# Minibinder mutations against a DUF2004 domain-containing protein

The target was a DUF2004 domain-containing protein from Enterobacterales.

Target sequence: MKFSYRITKYKKYDPFGNLCSSDDEWTSFFDIGQKVSKSEYEMVEKEYVDFVINACNLFSAVGLCIKELEVNVDFFKYKNNDVVRGGDLEEVIRSILREDVWCKLVSDSFEFHFGYDFYMYFIFDAKNDDLIHEIRTSLTVQSYKSPYE

Starting minibinder: RRQNRQYLDSLIAYLGDNSTPSQYQLFSRRFGRRVAHSQGYFSREDPRYQAAFAEAQAEFEREYERRKAERRAAQ

The predicted pose of the binder on its target:
């Protein structure tokens, strides 16, 4: 069966599942120095990195394949269809979150999709979705269909 | 809609006065893609994606030039 979850840093939602935030809520790398300190930004970024790595560990995936790569900077070290792991995987995730690139990160049994504003989507095949509770995180995890499927 | 405007404002503030033409174009494309995705268009071959993308790039240019004019008026 296929299960789909949305993972975000946001804690409040309206009754329709939309983000209920003020104009002061930071949503991107480009808010550093204006709405968020670099330290706080990077701490939140690490939480997303950790979620992805913990999912890899749970599914025994050695690395993730870069799919549908779009590069928004002059130079990006990795290419579409590269398999990245460990420190390289962390670097790619941070690059996606900073909007330097856009891509999906894919394995045989699960994948991550990325929206703007720190919306991340986790899609996986399993017998049931009980394993979503095995991924420890302070991020908000909500059943939600990926808009990128 | 407000989130796209706030994002546009953040991009232009981050880009600043000393951007290169390459940096400008990359930021313009970044906004174009964001707007297309926010309207539910995800394929670059989709005419709706292409239209939303182009309109967003035009909006990016208008706002960039507007802020540049404001800075010169304040000098």
């Amino acid at each position: 069966m296929k299960f789909s979850y949305r993972i975000t840093k946001y804690k409040k939602y309206d009754p329709f599942g939309n983000l209920c935030s003020s104009d002061d809520e930071w949503t991107s790398f480009f808010d550093i120095g204006q709405k968020v300190s670099k330290s706080e930004y990077e701490m939140v970024e690490k939480e997303y990195v950790d979620f992805v790595i913990n999912a890899c560990n749970l599914f025994s995936a050695v690395g993730l394949c870069i799919k549908e790569l779009e590069v928004n900077v002059d130079f990006f070290k990795y290419k579409n269809n590269d398999v990245v792991r460990g420190g390289d995987l962390e670097e790619v995730i941070r690059s996606i979150l900073r909007e330097d690139v856009w891509c999906k990160l894919v394995s045989d049994s699960f994948e991550f999709h990325f929206g703007y504003d720190f919306y991340m989507y986790f899609i996986f095949d399993a017998k049931n979705d009980d394993l979503i509770h095995e991924i420890r995180t302070s991020l908000t995890v909500q059943s939600y269909k990926s808009p990128y499927e | 809609r407000r989130q796209n405007r706030q994002y546009l404002d953040s991009l232009i503030a981050y880009l600043g006065d000393n951007s290169t033409p390459s940096q400008y174009q990359l930021f313009s494309r970044r906004f174009g893609r964001r707007v297309a995705h926010s309207q539910g268009y995800f394929s670059r071959e989709d005419p709706r994606y292409q239209a939303a993308f182009a309109e967003a790039q035009a909006e990016f240019e208008r706002e960039y030039e507007r802020r540049k004019a404001e800075r010169r008026a304040a000098q």

All structures and binding outcomes here were predicted by computer, and none was measured in an assay.

## Round 1: R30I and A69R

R30I with A69R underperformed the starting design in silico, leaving it as the incumbent. The binder's Arg30, in helix 2, had rested against the target's Phe30 and Asn72, hydrogen-bonded to the Glu99 backbone and formed a salt bridge with Asp100. Isoleucine cannot supply those polar links. Position 69, in helix 3, had no lasting target contact. The variant could not be placed reliably on the target.

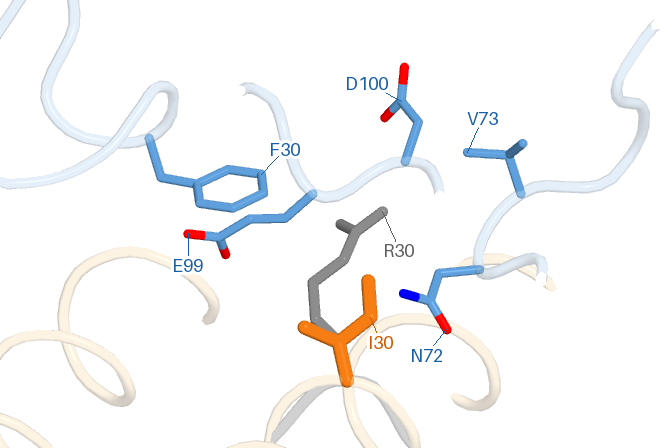
R30I overlaid on the earlier pose near target Phe30, Asn72, Glu99 and Asp100, with the old side chain gray, the new one orange and target residues blue. Dashes in these pictures mark polar contacts in a single prediction; a bond that most other predictions lack is treated as absent in the text.

## Round 2: Y14L, R30A and R34A

Combining Y14L, R30A and R34A was expected to hurt binding, and the set was dropped. The binder's Tyr14, in helix 1, had lain against target Phe29 and Phe30, while its Arg34, in helix 2, had met Tyr116 and paired with Asp117. Removing an aromatic ring and both charged side chains left no dependable pose, though no single loss could be blamed.

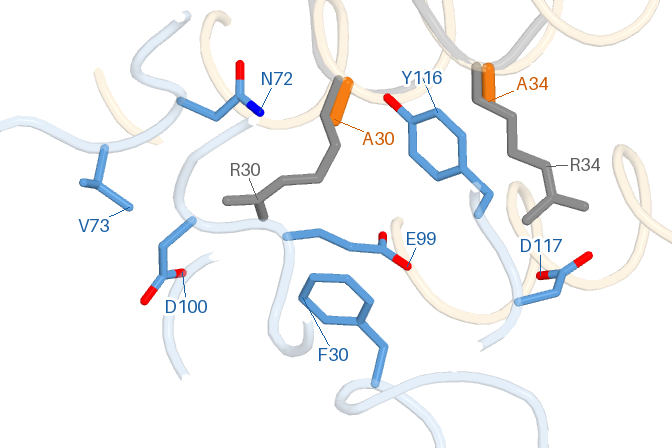
R30A and R34A overlaid on the earlier pose, with target Phe30, Asp100, Tyr116 and Asp117.

## Round 3: A69R

A69R alone made no appreciable difference in silico and was not kept. Neither side chain engaged the target. This suggested that R30I had caused the decline in round 1, at least in that sequence background.

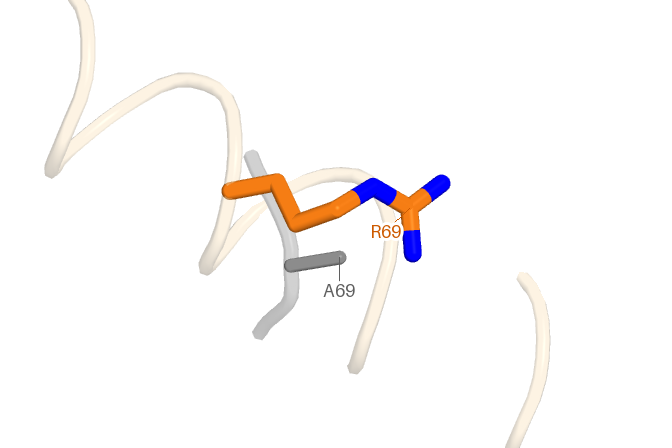
A69R, with no target residue near enough to be drawn.

## Round 4: A13Q, Y14M and R34I

With A13Q, Y14M and R34I, the design was less likely to bind, by the model, so the incumbent stayed. The binder's Ala13 had only grazed target Gln34. As in round 2, the Tyr14 ring and the Arg34 charge disappeared together, and the placement became uncertain. Either might have mattered: methionine lacks a flat aromatic face, and isoleucine cannot pair with the target's Asp117.

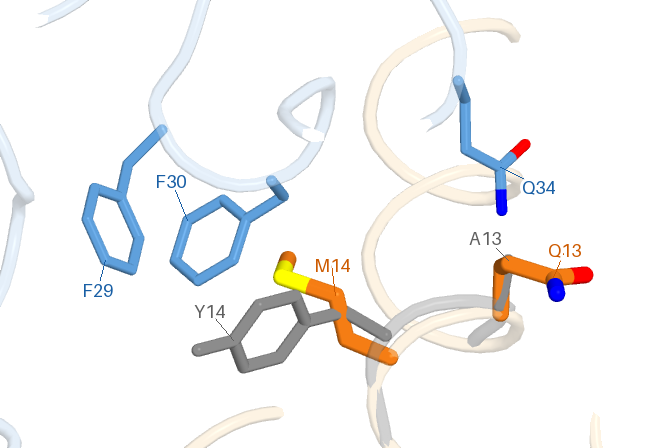
Y14M and A13Q overlaid on the earlier pose beside target Phe29, Phe30 and Gln34.

## Round 5: L11M and R33A

L11M with R33A outperformed the incumbent in silico and replaced it. In helix 1, Met11 leaned on the target's Phe30 as leucine had, perhaps fitting the ring better with its flexible chain. In helix 2, Ala33 gave up the arginine's contact with target Trp102, salt bridge to Glu70 and hydrogen bond to Tyr116. Meanwhile, the binder's Arg1 gained hydrogen bonds to target Tyr119 and Tyr121. The share owed to each mutation was unclear.

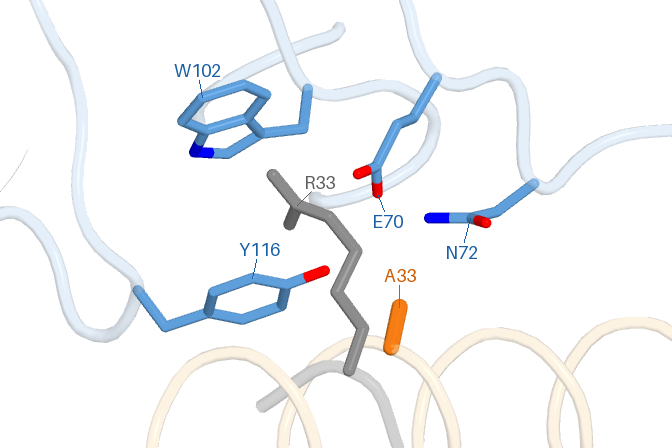
R33A among target Glu70, Asn72, Trp102 and Tyr116.

## Round 6: S19P and R30I

The pair S19P and R30I was expected to help greatly, and this design became the incumbent. Pro19 made no stable target contact but may have stiffened the loop between helices 1 and 2. Ile30 traded the arginine's polar links for packing against target Phe30, Asn72 and Glu99. The binder's Ser10 also settled against Phe30 and its Leu26 against Asn72, while Arg1 lost some of its hold.

Since R30I had been part of a losing variant in round 1, any benefit probably depended on Pro19 or the round 5 mutations.

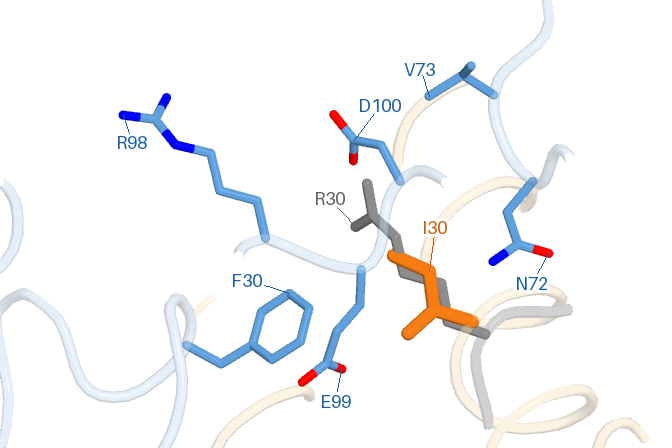
R30I with target Phe30, Asn72, Glu99 and Asp100.

## Round 7: A33D and F42I

A33D plus F42I underperformed by a wide margin in silico and was discarded. No convincing pose emerged. Aspartate would have brought a negative charge close to the target's Glu70, a plausible source of repulsion. In the loop after helix 2, branched isoleucine may also have fitted target Tyr148 less well than Phe42 had.

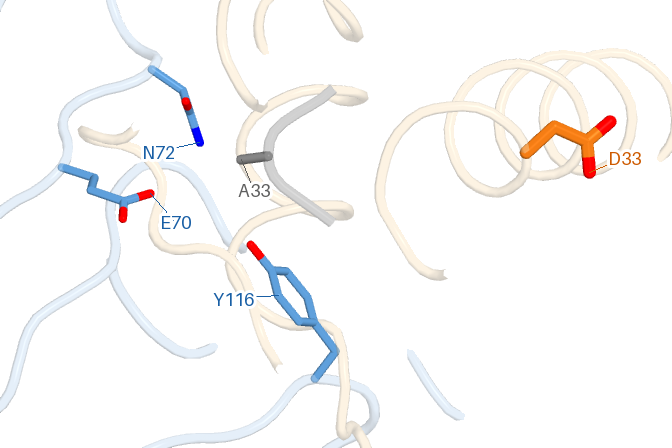
A33D overlaid on the earlier pose near target Glu70, Asn72 and Tyr116.

## Round 8: F42M

F42M made the design more likely to bind, by the model, and was carried forward. Met42 kept the contact with target Tyr148, while the binder's Ser10 stopped packing against Phe30. The contacts did not explain the gain, although an unbranched, flexible side chain may have adapted better to the tyrosine.

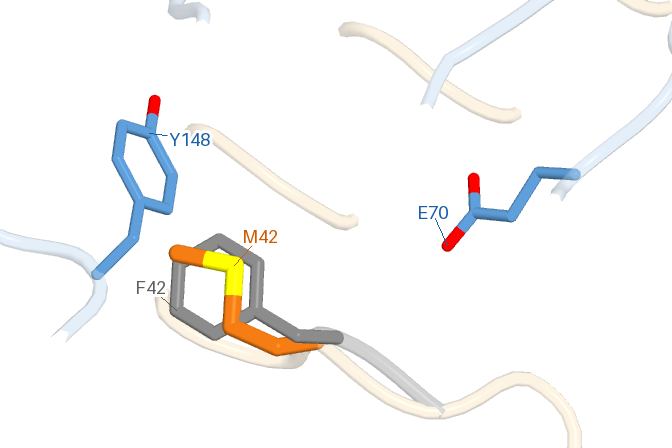
F42M beside target Glu70 and Tyr148.

## Round 9: Y7E and I30T

Y7E and I30T together were expected to hurt badly, and neither was retained. The binder's Tyr7, in helix 1, had lain against target Ser28, Phe30 and Glu99, hydrogen-bonding to the last. Neither Glu7 nor Thr30 held a lasting contact, the pose moved, and the binder's Arg2 lost target Thr27 and Asp31. Both mutations removed nonpolar surface from around Phe30, and the glutamate may also have been repelled by Glu99.

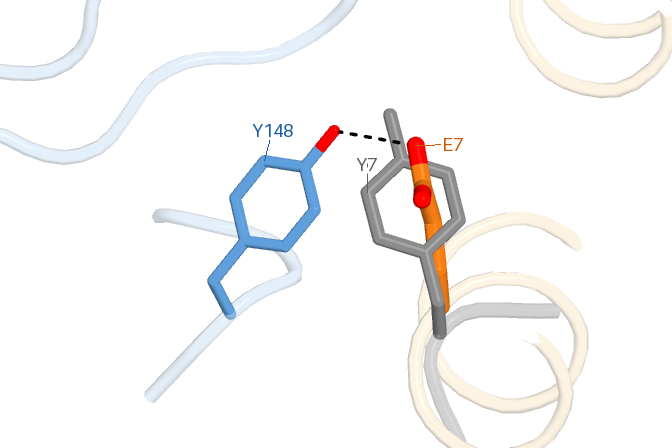
Y7E with target Tyr148, the old binder being overlaid on the new pose.

## Round 10: M11L and M42F

Reverting both methionines, through M11L and M42F, left the design much less likely to bind, by the model, so the incumbent stood. Their packing against target Phe30 and Tyr148, respectively, gave way to an uncertain placement. This variant differed from the well-placed round 6 design only at position 11, which pointed to Met11 as important in this background.

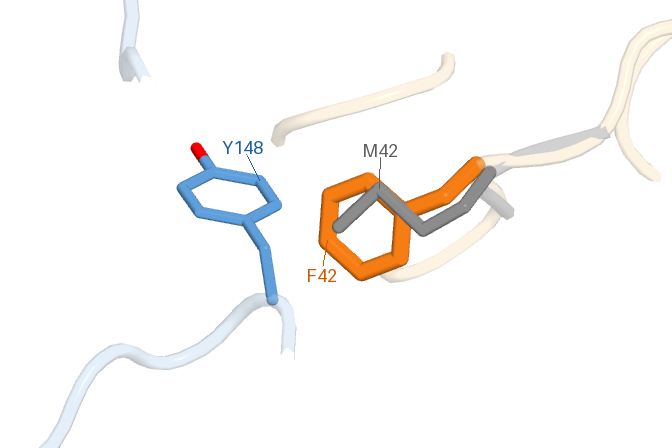
M42F overlaid on the earlier pose next to target Tyr148.

## Round 11: I30G and R44S

In silico, I30G with R44S underperformed severely and was rejected. Glycine removed the side chain resting on target Phe30, Asn72 and Glu99, and may have loosened helix 2. Serine was probably too short to replace the loop residue Arg44, which had formed a salt bridge with target Glu70 and hydrogen bonds to Asn72 and the Val71 backbone. The model found no reliable pose.

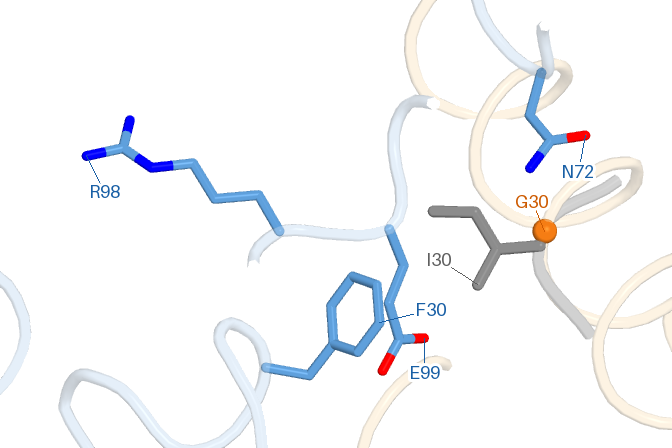
I30G with target Phe30, Asn72, Arg98 and Glu99.

## Round 12: R2K and H37W

R2K and H37W were expected to hurt considerably, and the incumbent was unchanged. Near the binder's N-terminus, Arg2 had hydrogen-bonded to target Thr27 and paired with Asp31, despite the like charge of nearby Lys35. Lysine keeps the charge but lacks arginine's broad hydrogen-bonding group. In helix 2, His37 had bonded to target Glu70 and sat against Trp102 and Tyr116, where tryptophan may have been too bulky. The resulting pose was doubtful.

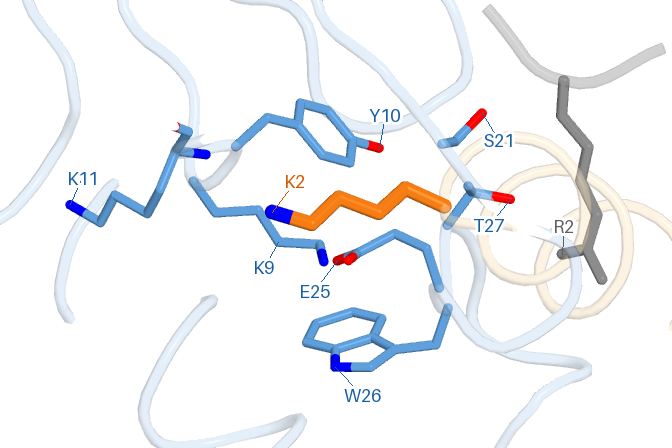
R2K overlaid on the earlier pose, with target residues including Ser21, Glu25, Trp26 and Thr27.

## Round 13: R2Q and A33R

A design carrying R2Q and A33R was far less likely to bind, by the model, and was set aside. Gln2 retained none of the arginine's contacts. Arg33 formed a salt bridge with target Glu70 and a hydrogen bond to Asn72, but the binder's Arg44 lost its links to Glu70 and Val71, and its Gln6 let go of Asp23. Losing the N-terminal anchor was a plausible cause, as was competition between Arg33 and Arg44.

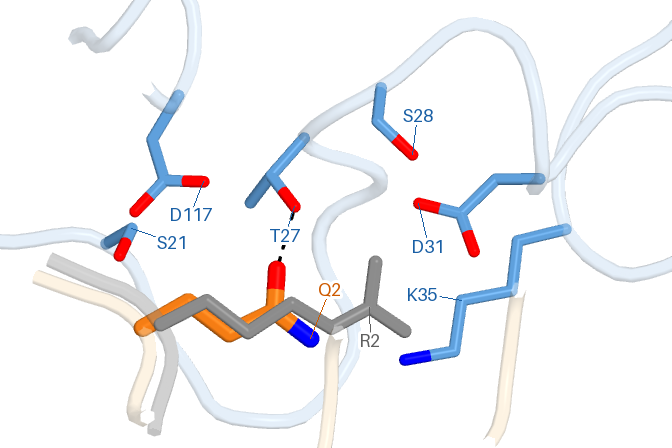
R2Q near target Thr27, Asp31, Lys35 and Asp117.

## Round 14: R2N and A13S

R2N with A13S heavily underperformed the incumbent in silico and was not adopted. Short, neutral asparagine could not reproduce the salt bridge to target Asp31, and the binder had no dependable placement. Because Ala13 had only brushed target Gln34, the repeated declines implicated Arg2, although it was never mutated alone.

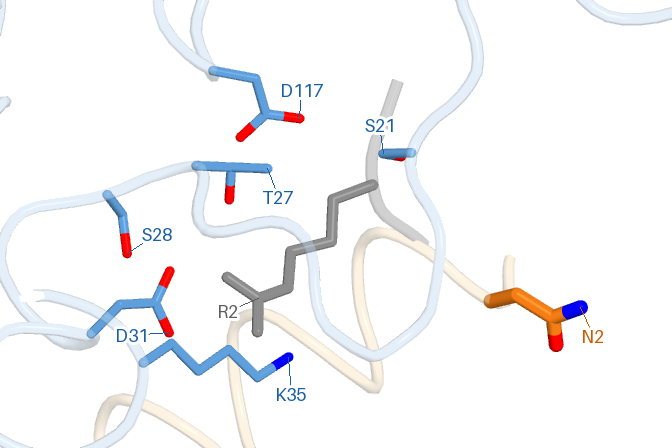
R2N overlaid on the earlier pose near target Thr27, Asp31, Lys35 and Asp117.

## Round 15: Q6A and R44Y

The model expected Q6A and R44Y to hurt a great deal, so the incumbent remained. Ala6, in helix 1, lost the hydrogen bond to target Asp23, and the binder's Arg2 lost its salt bridge to Asp31. Tyr44 only skimmed target Glu70, leaving it without that positive partner. Weakening both ends of the interface probably accounted for the result.

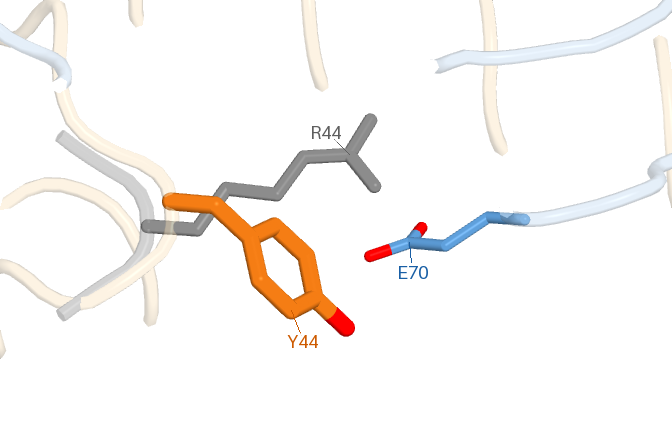
R44Y beside target Glu70, with the old binder overlaid on the new pose.

## Round 16: L26V, A33R and R44P

L26V, A33R and R44P together outperformed the incumbent in silico, and all were kept. Val26, in helix 2, still met target Val73 but no longer Asn72. Arg33 took over the former role of Arg44, pairing with target Glu70 and hydrogen-bonding to Asn72 and the Val71 backbone, while Pro44 rested against Glu70. The binder's Arg2 gained a hydrogen bond to the Glu25 backbone, and its Tyr7 lost the one to Glu99.

This handover may explain why losing Arg44 was tolerated here, unlike in rounds 11 and 15, though no mutation was isolated.

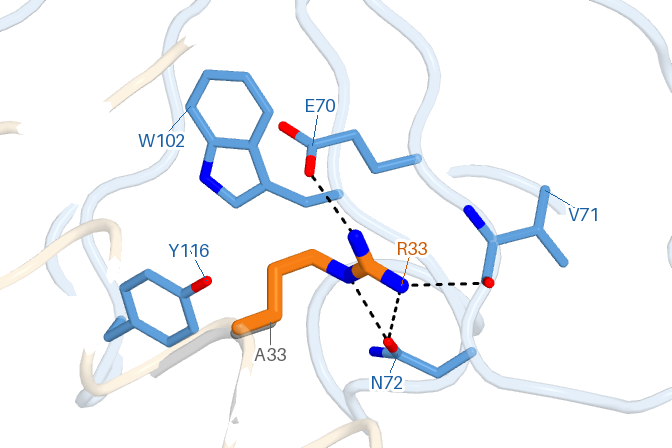
A33R among target Glu70, Val71, Asn72, Trp102 and Tyr116.

## Round 17: I30P and R34P

With I30P and R34P, binding became far less likely, by the model, and the incumbent was retained. No trustworthy pose remained. Proline lacks the backbone hydrogen needed within a helix, so the pair probably distorted helix 2, besides removing the Ile30 side chain from target Phe30 and the Arg34 charge from Asp117.

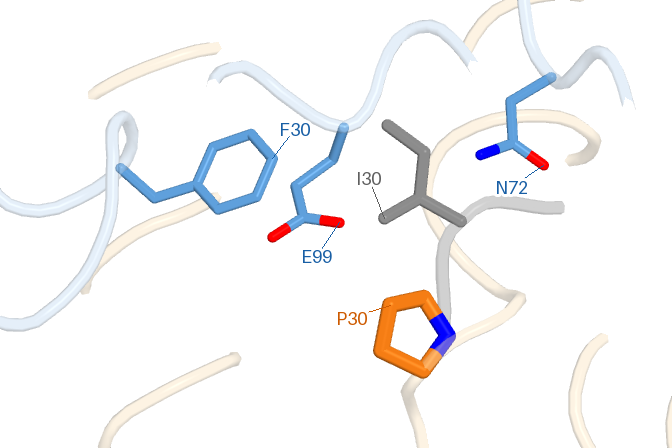
I30P overlaid on the earlier pose with target Phe30, Asn72 and Glu99.

## The best design

The round 16 design was the best overall. It greatly outperformed the start in silico and had a confidently predicted interface. Its net mutations were L11M, S19P, L26V, R30I, F42M and R44P, with position 33 back at arginine.

Final sequence: RRQNRQYLDSMIAYLGDNPTPSQYQVFSRIFGRRVAHSQGYMSPEDPRYQAAFAEAQAEFEREYERRKAERRAAQ

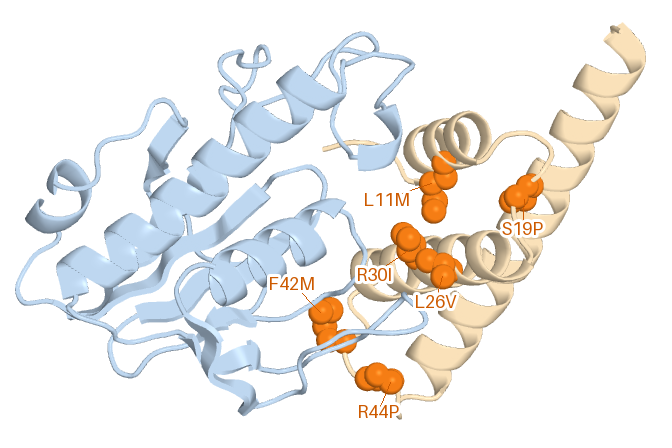
The final complex, with the target pale blue, the binder pale orange and side chains that differ from the start shown as orange spheres.

## What the predictions favored

The predictions favored a largely aromatic and nonpolar cluster around the target's Phe30, built from binder Tyr7, Met11, Tyr14, Phe27 and Ile30. Isoleucine suited position 30 only alongside other mutations. Methionine was preferred to leucine at position 11, and to phenylalanine at position 42, which finally touched target Trp102 and Tyr148.

Around that cluster, the favored designs matched acidic target residues with arginines: binder Arg2 with Asp31, Arg34 with Asp117, and Arg33 or Arg44 with Glu70. Binder Gln6 hydrogen-bonded to target Asp23, and His37 fitted against Trp102 and Tyr116.

The predictions argued against replacing binder Arg2, removing Tyr14 and Arg34 together, placing acidic residues at positions 7 or 33, shrinking position 30, or putting proline inside helix 2. Proline was tolerated at loop positions 19 and 44. Most of these preferences came from combined mutations, so their assignment to single positions remained an inference.